Client: The target is a 4'-phosphopantetheinyl transferase domain-containing protein from Halomonas.

Target sequence: MAGLATVPVGIDIEHTRSRHRDRIEELIEFLPEAIVRRAILESADPLDSFYRAWTLHEALFKLDSLCGSTPGHVLETRLSRLLPDGDVQAWQWQHEGWTLSLCSHQRRLVIHSLPRLAIKESWLPSQTLPQ

Starting minibinder: HLRYRRRPVDAEAVARRARRILERAERGEGIDPSEILLIPVEANGNARYFIIVLSERVLGRPRIVELHVRPDGSRSAYEEDPRSSGFPEIFDR

Structure prediction before any mutation:
Amino acid sequence: MAGLATVPVGIDIEHTRSRHRDRIEELIEFLPEAIVRRAILESADPLDSFYRAWTLHEALFKLDSLCGSTPGHVLETRLSRLLPDGDVQAWQWQHEGWTLSLCSHQRRLVIHSLPRLAIKESWLPSQTLPQ
Amino acid sequence: HLRYRRRPVDAEAVARRARRILERAERGEGIDPSEILLIPVEANGNARYFIIVLSERVLGRPRIVELHVRPDGSRSAYEEDPRSSGFPEIFDR
Repeated sequence: MAGLATVPVGIDIEHTRSRHRDRIEELIEFLPEAIVRRAILESADPLDSFYRAWTLHEALFKLDSLCGSTPGHVLETRLSRLLPDGDVQAWQWQHEGWTLSLCSHQRRLVIHSLPRLAIKESWLPSQTLPQ
Repeated sequence: HLRYRRRPVDAEAVARRARRILERAERGEGIDPSEILLIPVEANGNARYFIIVLSERVLGRPRIVELHVRPDGSRSAYEEDPRSSGFPEIFDR
């Protein structure tokens, strides 16, 4: 039986916990990629940037699981896969303390608009949710 | 042992919920982020909707339901097992 007709999509959403603002330098040390840790520290809002990175890790973990490559841990995923030469595309949305990330291998995925979004750009993916 | 898991749920009930959300949006009421998000996604002629219930939490996480609508009109829906992903315990403190 062919059970592979559906295009897999990983998705994660988190509400920002303000108590993490004073712990960012500690929390980013769990993230495996130095370029990501640097982007968080150099961003205008490191707390929001941390949640952007973390929800991408979760979305990638779910995508990999749906595709049959089950990583043992969320932190085994790599955000470098989202660079322009990588194999995954991602979309992000942040609004009023919520951060949402979606990712897929499918480049022609159409994500219809959400209410008013603010996206902070960094080295991360080439595609963002519409404002 | 952390594994992403999801289970089938009543697709007709999920579709009715999604329709009500879309009808509110058509009336210009928008989506209320304190209650629910509806994210329409389209791929290869298949419509997909992620329905995220922000007002309900299981293990501190919003419920995420995925609805698939195929070109022949058939539907299936899946709810994410909240234990199948998550922050390390340190992040949640």

Consultant: All structures and effects here are computed, not measured, and real binding may differ.

Client: Sort L2F+R6M+R48I+P62N into stronger binder, weaker binder or no change.

Consultant: A much weaker binder, by prediction, with no reliable pose. In the parent, Arg48 hydrogen-bonds to the backbone of target Val7, which isoleucine's side chain cannot do. Binder Pro62 rests on target Ile13 and Trp98, Arg6 on target Leu66, and Leu2 only grazes the surface. No single mutation can be blamed.

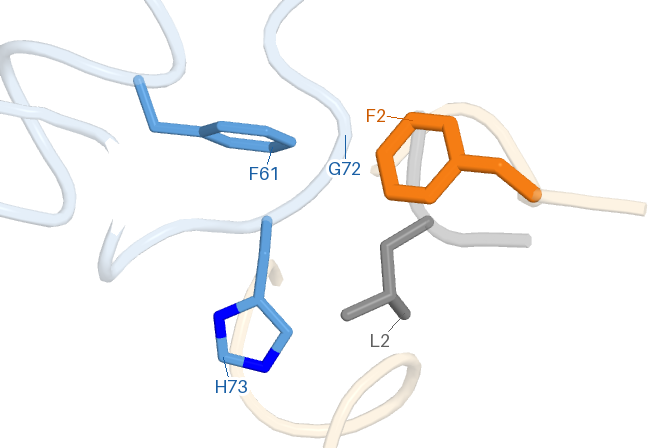
L2F, overlaid on the parent's pose near target Phe61, Gly72 and His73, with old side chains gray, new ones orange and target residues blue. Here and below, any dashes link polar atoms that lie close in one sampled model; the text follows the consensus of the predictions, so the two can differ.

Client: Does R6W+V41S+F91I strengthen the binder's hold?

Consultant: No, predicted binding gets far weaker. Binder Phe91 lies against target Leu27, Phe30, Phe50 and Trp54; isoleucine keeps only Trp54 of these. Ser41 gives up valine's packing on target Leu109 and Ile111, Trp6 hardly reaches target Leu66, and the binder shifts. Lost hydrophobic contact is the likely cost.

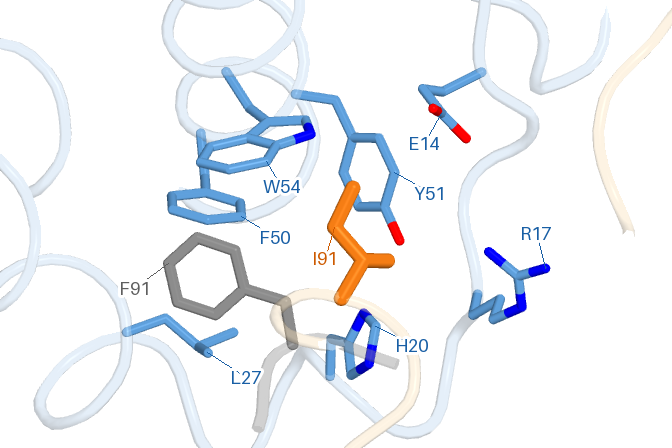
F91I, with target Leu27, Phe50 and Trp54.

Client: What's the effect of E42R+R57Y+D92N?

Consultant: Negative, as modelled. Binder Arg42 keeps the backbone pairing with target Val110, and Tyr57 still meets target Trp98. At the binder's tail, however, Asn92 loses aspartate's backbone hydrogen bond to target Arg19, and Phe91 loses its bond to target His20. Removing a negative charge beside an arginine may loosen that end.

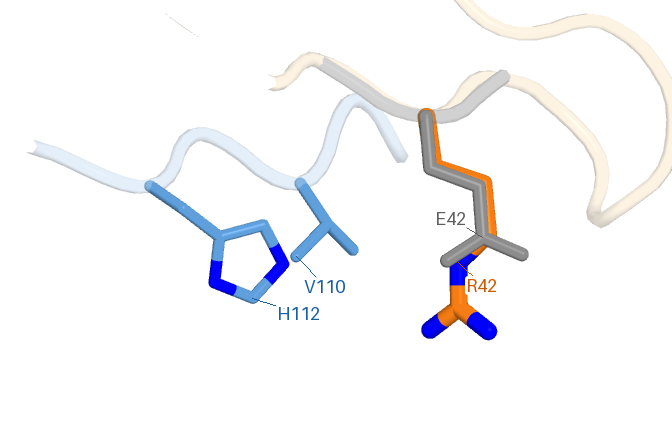
E42R, with target Val110 and His112.

Client: Can you tell me whether L37K+I39V+N44D+I52N improves or worsens binding?

Consultant: It is predicted to worsen it greatly. Binder Leu37, Ile39 and Ile52 cover target Trp93, Leu100, Leu114 and Ile13. Lys37 and Asn52 make no lasting contact, Val39 makes only glancing ones, and the pose moves. A new salt bridge from binder Asp44 to target Arg108 apparently cannot repay the loss on these greasy strands.

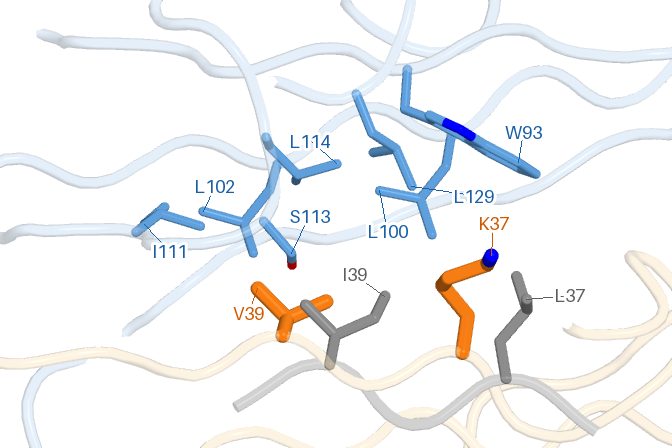
I39V and L37K, with target Trp93, Leu100 and Leu114.

Client: Suppose P40E+R48L+I90V were introduced. What would happen?

Consultant: Binding is expected to weaken sharply, and the pose becomes uncertain. In the parent, Pro40 pairs with target His112 and Ile90 touches target Phe30. Binder Arg48 again gives way to a side chain that cannot hydrogen-bond, which makes it a suspect, though unproven.

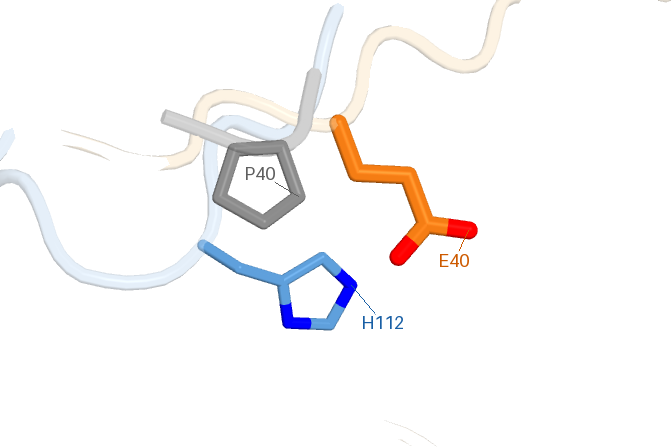
P40E, with target His112.

Client: Does L22Q+L54K impair binding?

Consultant: No, predicted binding stays about level, so the parent remains. Binder residue 22 has no steady contact either way. In a binder loop, Lys54 lies on target Trp98 as leucine did, probably using the hydrocarbon part of its chain. Some tail contacts, with target Leu27 and Arg19, slip without evident cost.

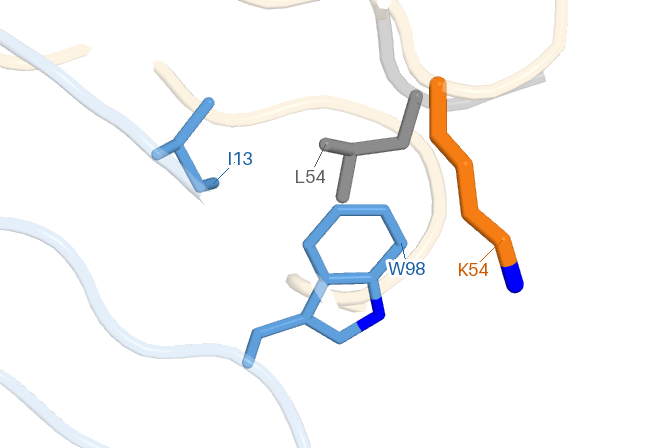
L54K, with target Ile13 and Trp98.

Client: Stronger, weaker or unchanged with R6N+E42M+N44Y+I52E?

Consultant: Far weaker in the prediction, with no trustworthy pose. Binder Ile52 normally sits on target Ile13, where a charged glutamate would plausibly be unwelcome. The parent's Asn44 bond to target Gln106 and Arg6 contact with target Leu66 are also at stake, so the cause stays open.

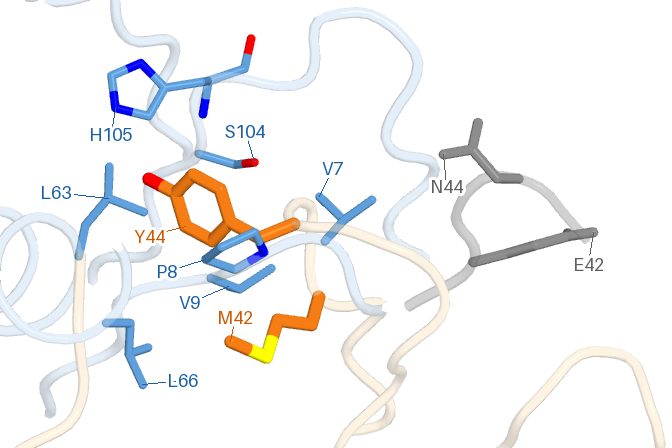
E42M and N44Y, overlaid on the parent's pose near target Val7, Pro8 and Val9.

Client: Does L22R+G86Y strengthen binding?

Consultant: Yes, it strengthens predicted binding, and this becomes the parent. The new side chains hardly explain why: Arg22 just brushes target Leu114, while Tyr86 has no steady contact and loses glycine's backbone bond to target Glu58. The gain may come from a shift in pose, which brings binder Ala25 onto target Leu114 and binder Phe87 onto target Phe30 and His73, though binder Phe91 loses contacts.

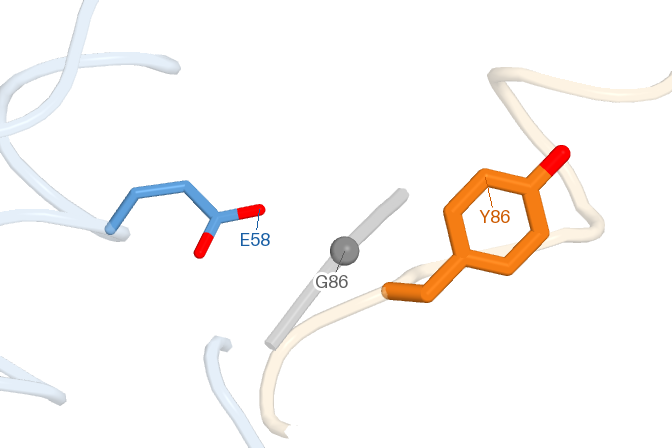
G86Y, with target Glu58.

Client: What's the effect of Y4T+E29L+L38E+R61W, in brief?

Consultant: Strongly negative, by prediction. Binder Tyr4 spans target Lys62, Ser65 and Leu66, whereas the short threonine reaches only Ser65. Binder Arg61 forms salt bridges with target Asp12, Glu14 and Glu58, which neutral tryptophan cannot replace. Binder positions 29 and 38 have little contact either way. The pose shifts, and lost reach and charge pairing probably both matter.

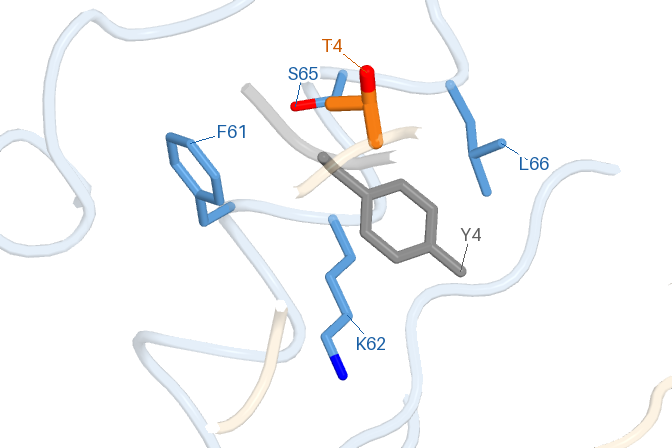
Y4T, with target Lys62, Ser65 and Leu66.

Client: Does L2V+E42D+H68R improve or worsen binding?

Consultant: It improves it in the model, giving a new parent. Yet Asp42 trades glutamate's hydrogen bonds with target Val110 and His112 for contact with target Val7, Arg68 loses histidine's hold on target Thr6, and Val2 remains marginal. New packing elsewhere may compensate: binder Arg22 settles on target Leu114, and binder Pro40 on target Val9 and Ile111.

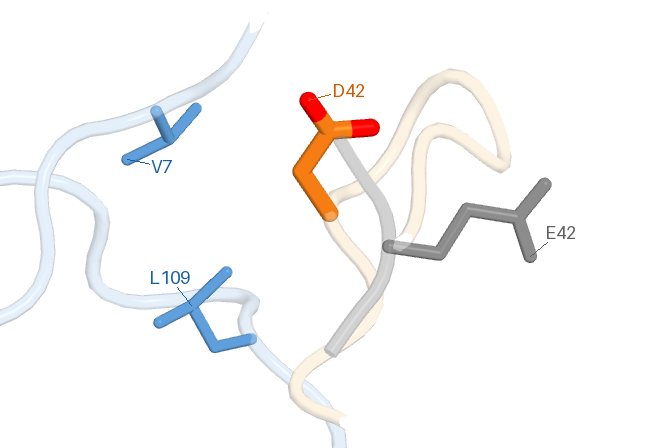
E42D, with the old binder overlaid on the new pose near target Val7 and Leu109.

Client: Suppose we introduce D32A+P33Y+Y86I. What happens?

Consultant: Binding would probably weaken, the prediction says, although the contacts look promising. Ala32 removes a negative charge near target Glu96, Tyr33 swaps target Pro115 for His95 and Leu117, and Ile86 meets target Val74. Binder Phe87 does leave target His73, among other rearrangements, but nothing clearly explains the decline.

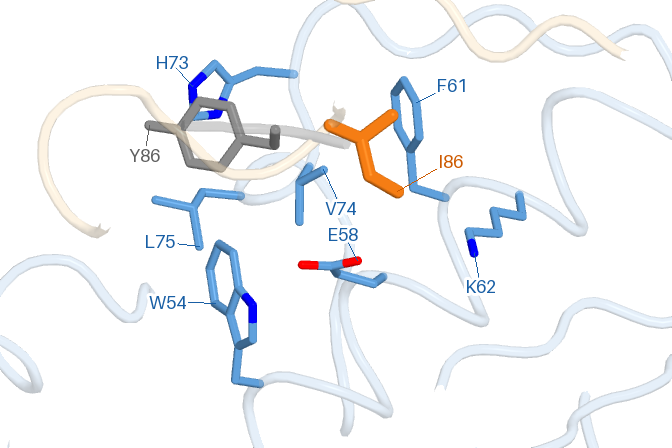
Y86I, with target Glu58, Phe61, His73 and Val74.

Client: Does D42I+R48E+R57H+I90F impair binding?

Consultant: Yes, predicted binding is badly impaired. Glu48 loses arginine's contacts with target Thr6 and Val7, His57 leaves target Trp98, and the binder's first helix comes off target Leu114 as the pose shifts. Those losses seem to outweigh Ile42 pairing with target Val110, and Phe90 spreading across target Leu27, Phe50, Tyr51 and Trp54.

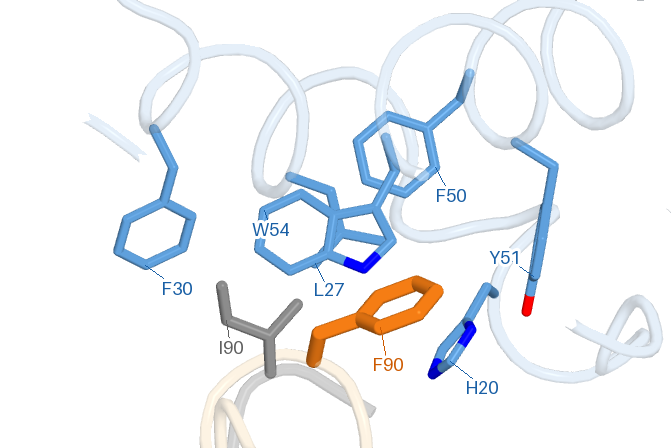
I90F, with target Leu27, Phe50, Tyr51 and Trp54.

Client: How would you sort P40V+D42E+R68H+I90Y: stronger, weaker or the same?

Consultant: Stronger by prediction, and it becomes the parent. Two mutations are reversions: Glu42 again pairs with the backbone of target Val110, and His68 returns to target Thr6. Val40 pairs with target His112; unlike proline, it has a backbone NH, which suits a strand. With the shifted pose, binder Leu38 also pairs with target Leu114. Tyr90 keeps isoleucine's contacts with target Phe30 and Trp54, adds Leu75, and hydrogen-bonds to target His73. Strand and helix may both contribute.

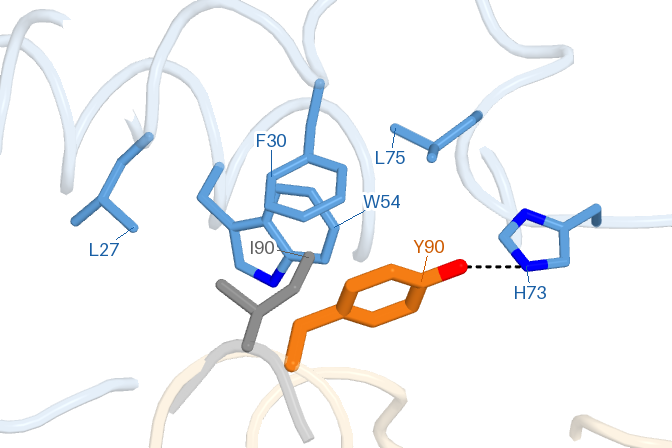
I90Y, with target Phe30, Trp54, His73 and Leu75.

Client: Does I39L+R48Y strengthen the hold?

Consultant: No, modelled binding gets weaker. Binder Ile39 touches target Trp93, Leu100 and Ser113, but leucine keeps only Trp93, suggesting that shape matters as well as greasiness. Tyr48 retains arginine's hydrogen bond to the backbone of target Val7 but not the one to Thr6.

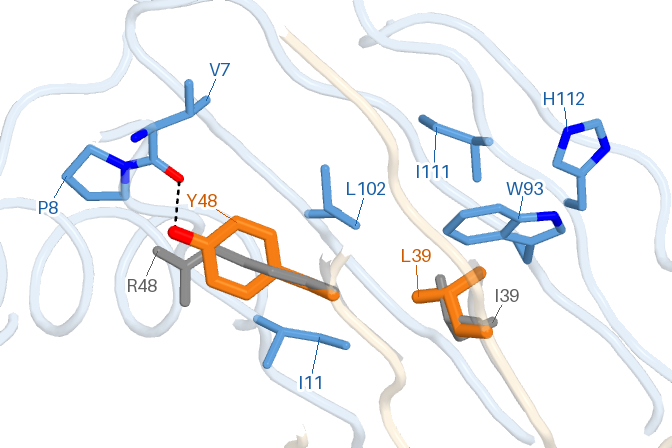
I39L and R48Y, with target Val7, Trp93 and Ile111.

Client: And the effect of R22E+L54Y?

Consultant: Negative, in the prediction. Glu22 still touches target Leu114, and Tyr54 adds target Ile13 to its Trp98 contact. The losses lie elsewhere, with binder Ala43 and Asn46 leaving target Val7, so the mutated residues' own contacts offer no explanation.

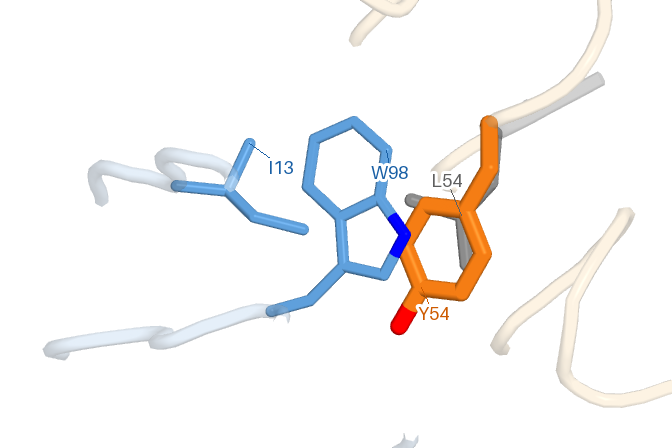
L54Y, with target Ile13 and Trp98.

Client: Would L37M+L54S+F87Y improve or worsen things?

Consultant: It worsens predicted binding considerably. Binder Phe87 nestles among target Glu14, Arg17, Tyr51 and Trp54, with a backbone bond to target Glu58. Tyrosine keeps only Arg17, perhaps because its hydroxyl doesn't fit the pocket. The pose also shifts, with Met37 trading target Leu117 for backbone pairing with Leu114, while Ser54 stays on target Trp98.

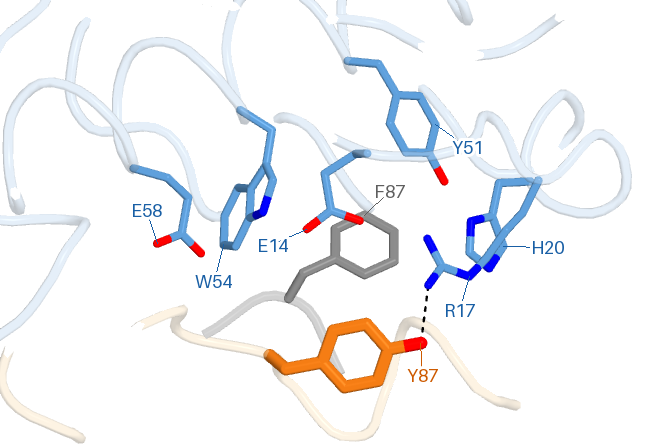
F87Y, with target Glu14, Arg17, Tyr51 and Trp54.

Client: What would happen with I64F+Y86V+F87R+Y90I?

Consultant: Binding is expected to fall steeply. The binder's second helix loses three aromatic rings. In this parent, Tyr86 lies on target Glu58, Phe61, His73 and Val74, all of which valine gives up. Ile90 keeps only target Phe30. Arg87 forms a salt bridge with target Glu14, but sits near the like-charged Arg17 and leaves Tyr51 and Trp54. Closer packing of binder Phe64 on target Ile11 and Ile13 apparently cannot compensate.

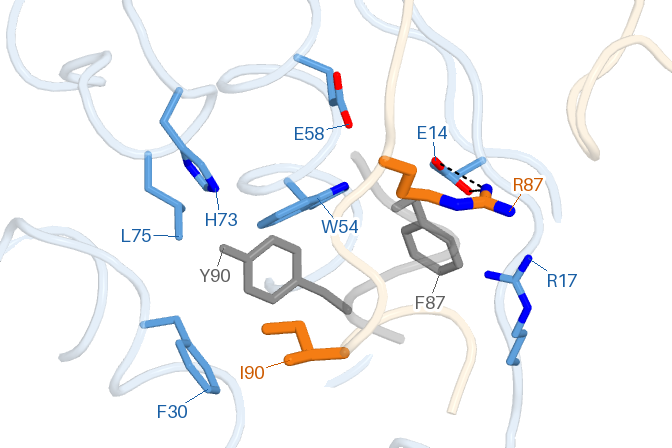
F87R and Y90I, with target Glu14, Arg17, Phe30 and Trp54.

Client: Does R6T+V40T+E42W impair binding?

Consultant: Yes, severely, as computed. Thr40 and Trp42 preserve the backbone pairing, though Thr40 loses valine's packing on target His112 and Thr6 on the binder loses a faint touch on target Leu66. These changes seem too small to explain the drop, but they suggest that pairing alone is not enough.

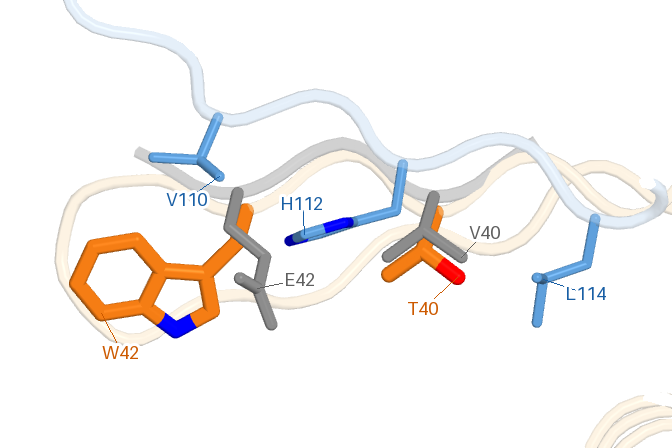
V40T and E42W, with target Val110 and His112.

Client: Is I52W+Y90S stronger, weaker or no different?

Consultant: Much weaker, by prediction. Ser90 gives up tyrosine's contacts with target Phe30, Trp54, His73 and Leu75, leaving a backbone bond to target Arg23. Trp52 adds target Ile11 to isoleucine's Ile13 and Leu100, but its bulk may help push the binder into a shifted pose.

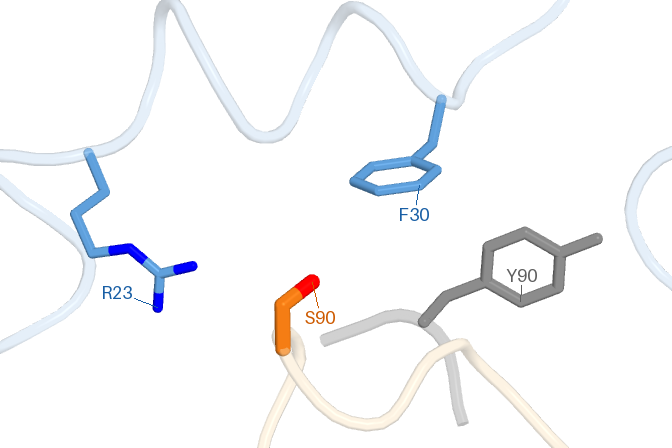
Y90S, with the old binder overlaid on the new pose near target Arg23 and Phe30.

Client: Which design comes out best?

Consultant: The parent from the P40V+D42E+R68H+I90Y step, which differs from the start by L2V+L22R+P40V+G86Y+I90Y. It is predicted to bind far better, with a confidently modelled interface.

Final sequence: HVRYRRRPVDAEAVARRARRIRERAERGEGIDPSEILLIVVEANGNARYFIIVLSERVLGRPRIVELHVRPDGSRSAYEEDPRSSYFPEYFDR

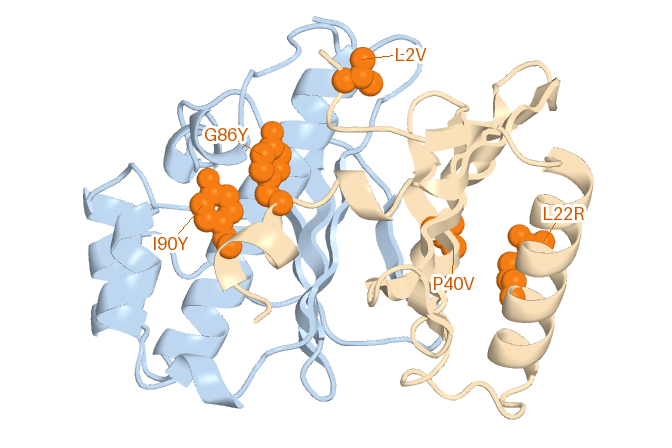
The final complex, with the target pale blue, the binder pale orange and side chains that differ from the start as orange spheres.

Client: So what does this target want from a binder?

Consultant: Mutations always come in groups here, so single-position advice is inference. The predictions favor two main anchors. One is a binder strand whose residues 38, 40 and 42 pair with the backbone of target Leu114, His112 and Val110. It is backed by hydrophobic Ile39, Val41, Phe50 and Ile52 on the binder, covering the target's strands. The other is an aromatic helix: binder Tyr86 near target Phe61, with Phe87, Tyr90 and Phe91 gathered around target Trp54.

Around these, the predictions favor binder Arg48 for the target backbone at Thr6 and Val7, Arg61 for target Glu14, Asp92 for target Arg17 and Arg19, and Tyr4 across target Lys62 to Leu66. Binder position 54 tolerates lysine as well as leucine.

They disfavor shrinking the helix aromatics, replacing binder Phe87 even with tyrosine, removing Arg48, or putting polar or oversized side chains on the hydrophobic strands. An extra salt bridge or broader contact at one position does not appear to make up for losing an anchor.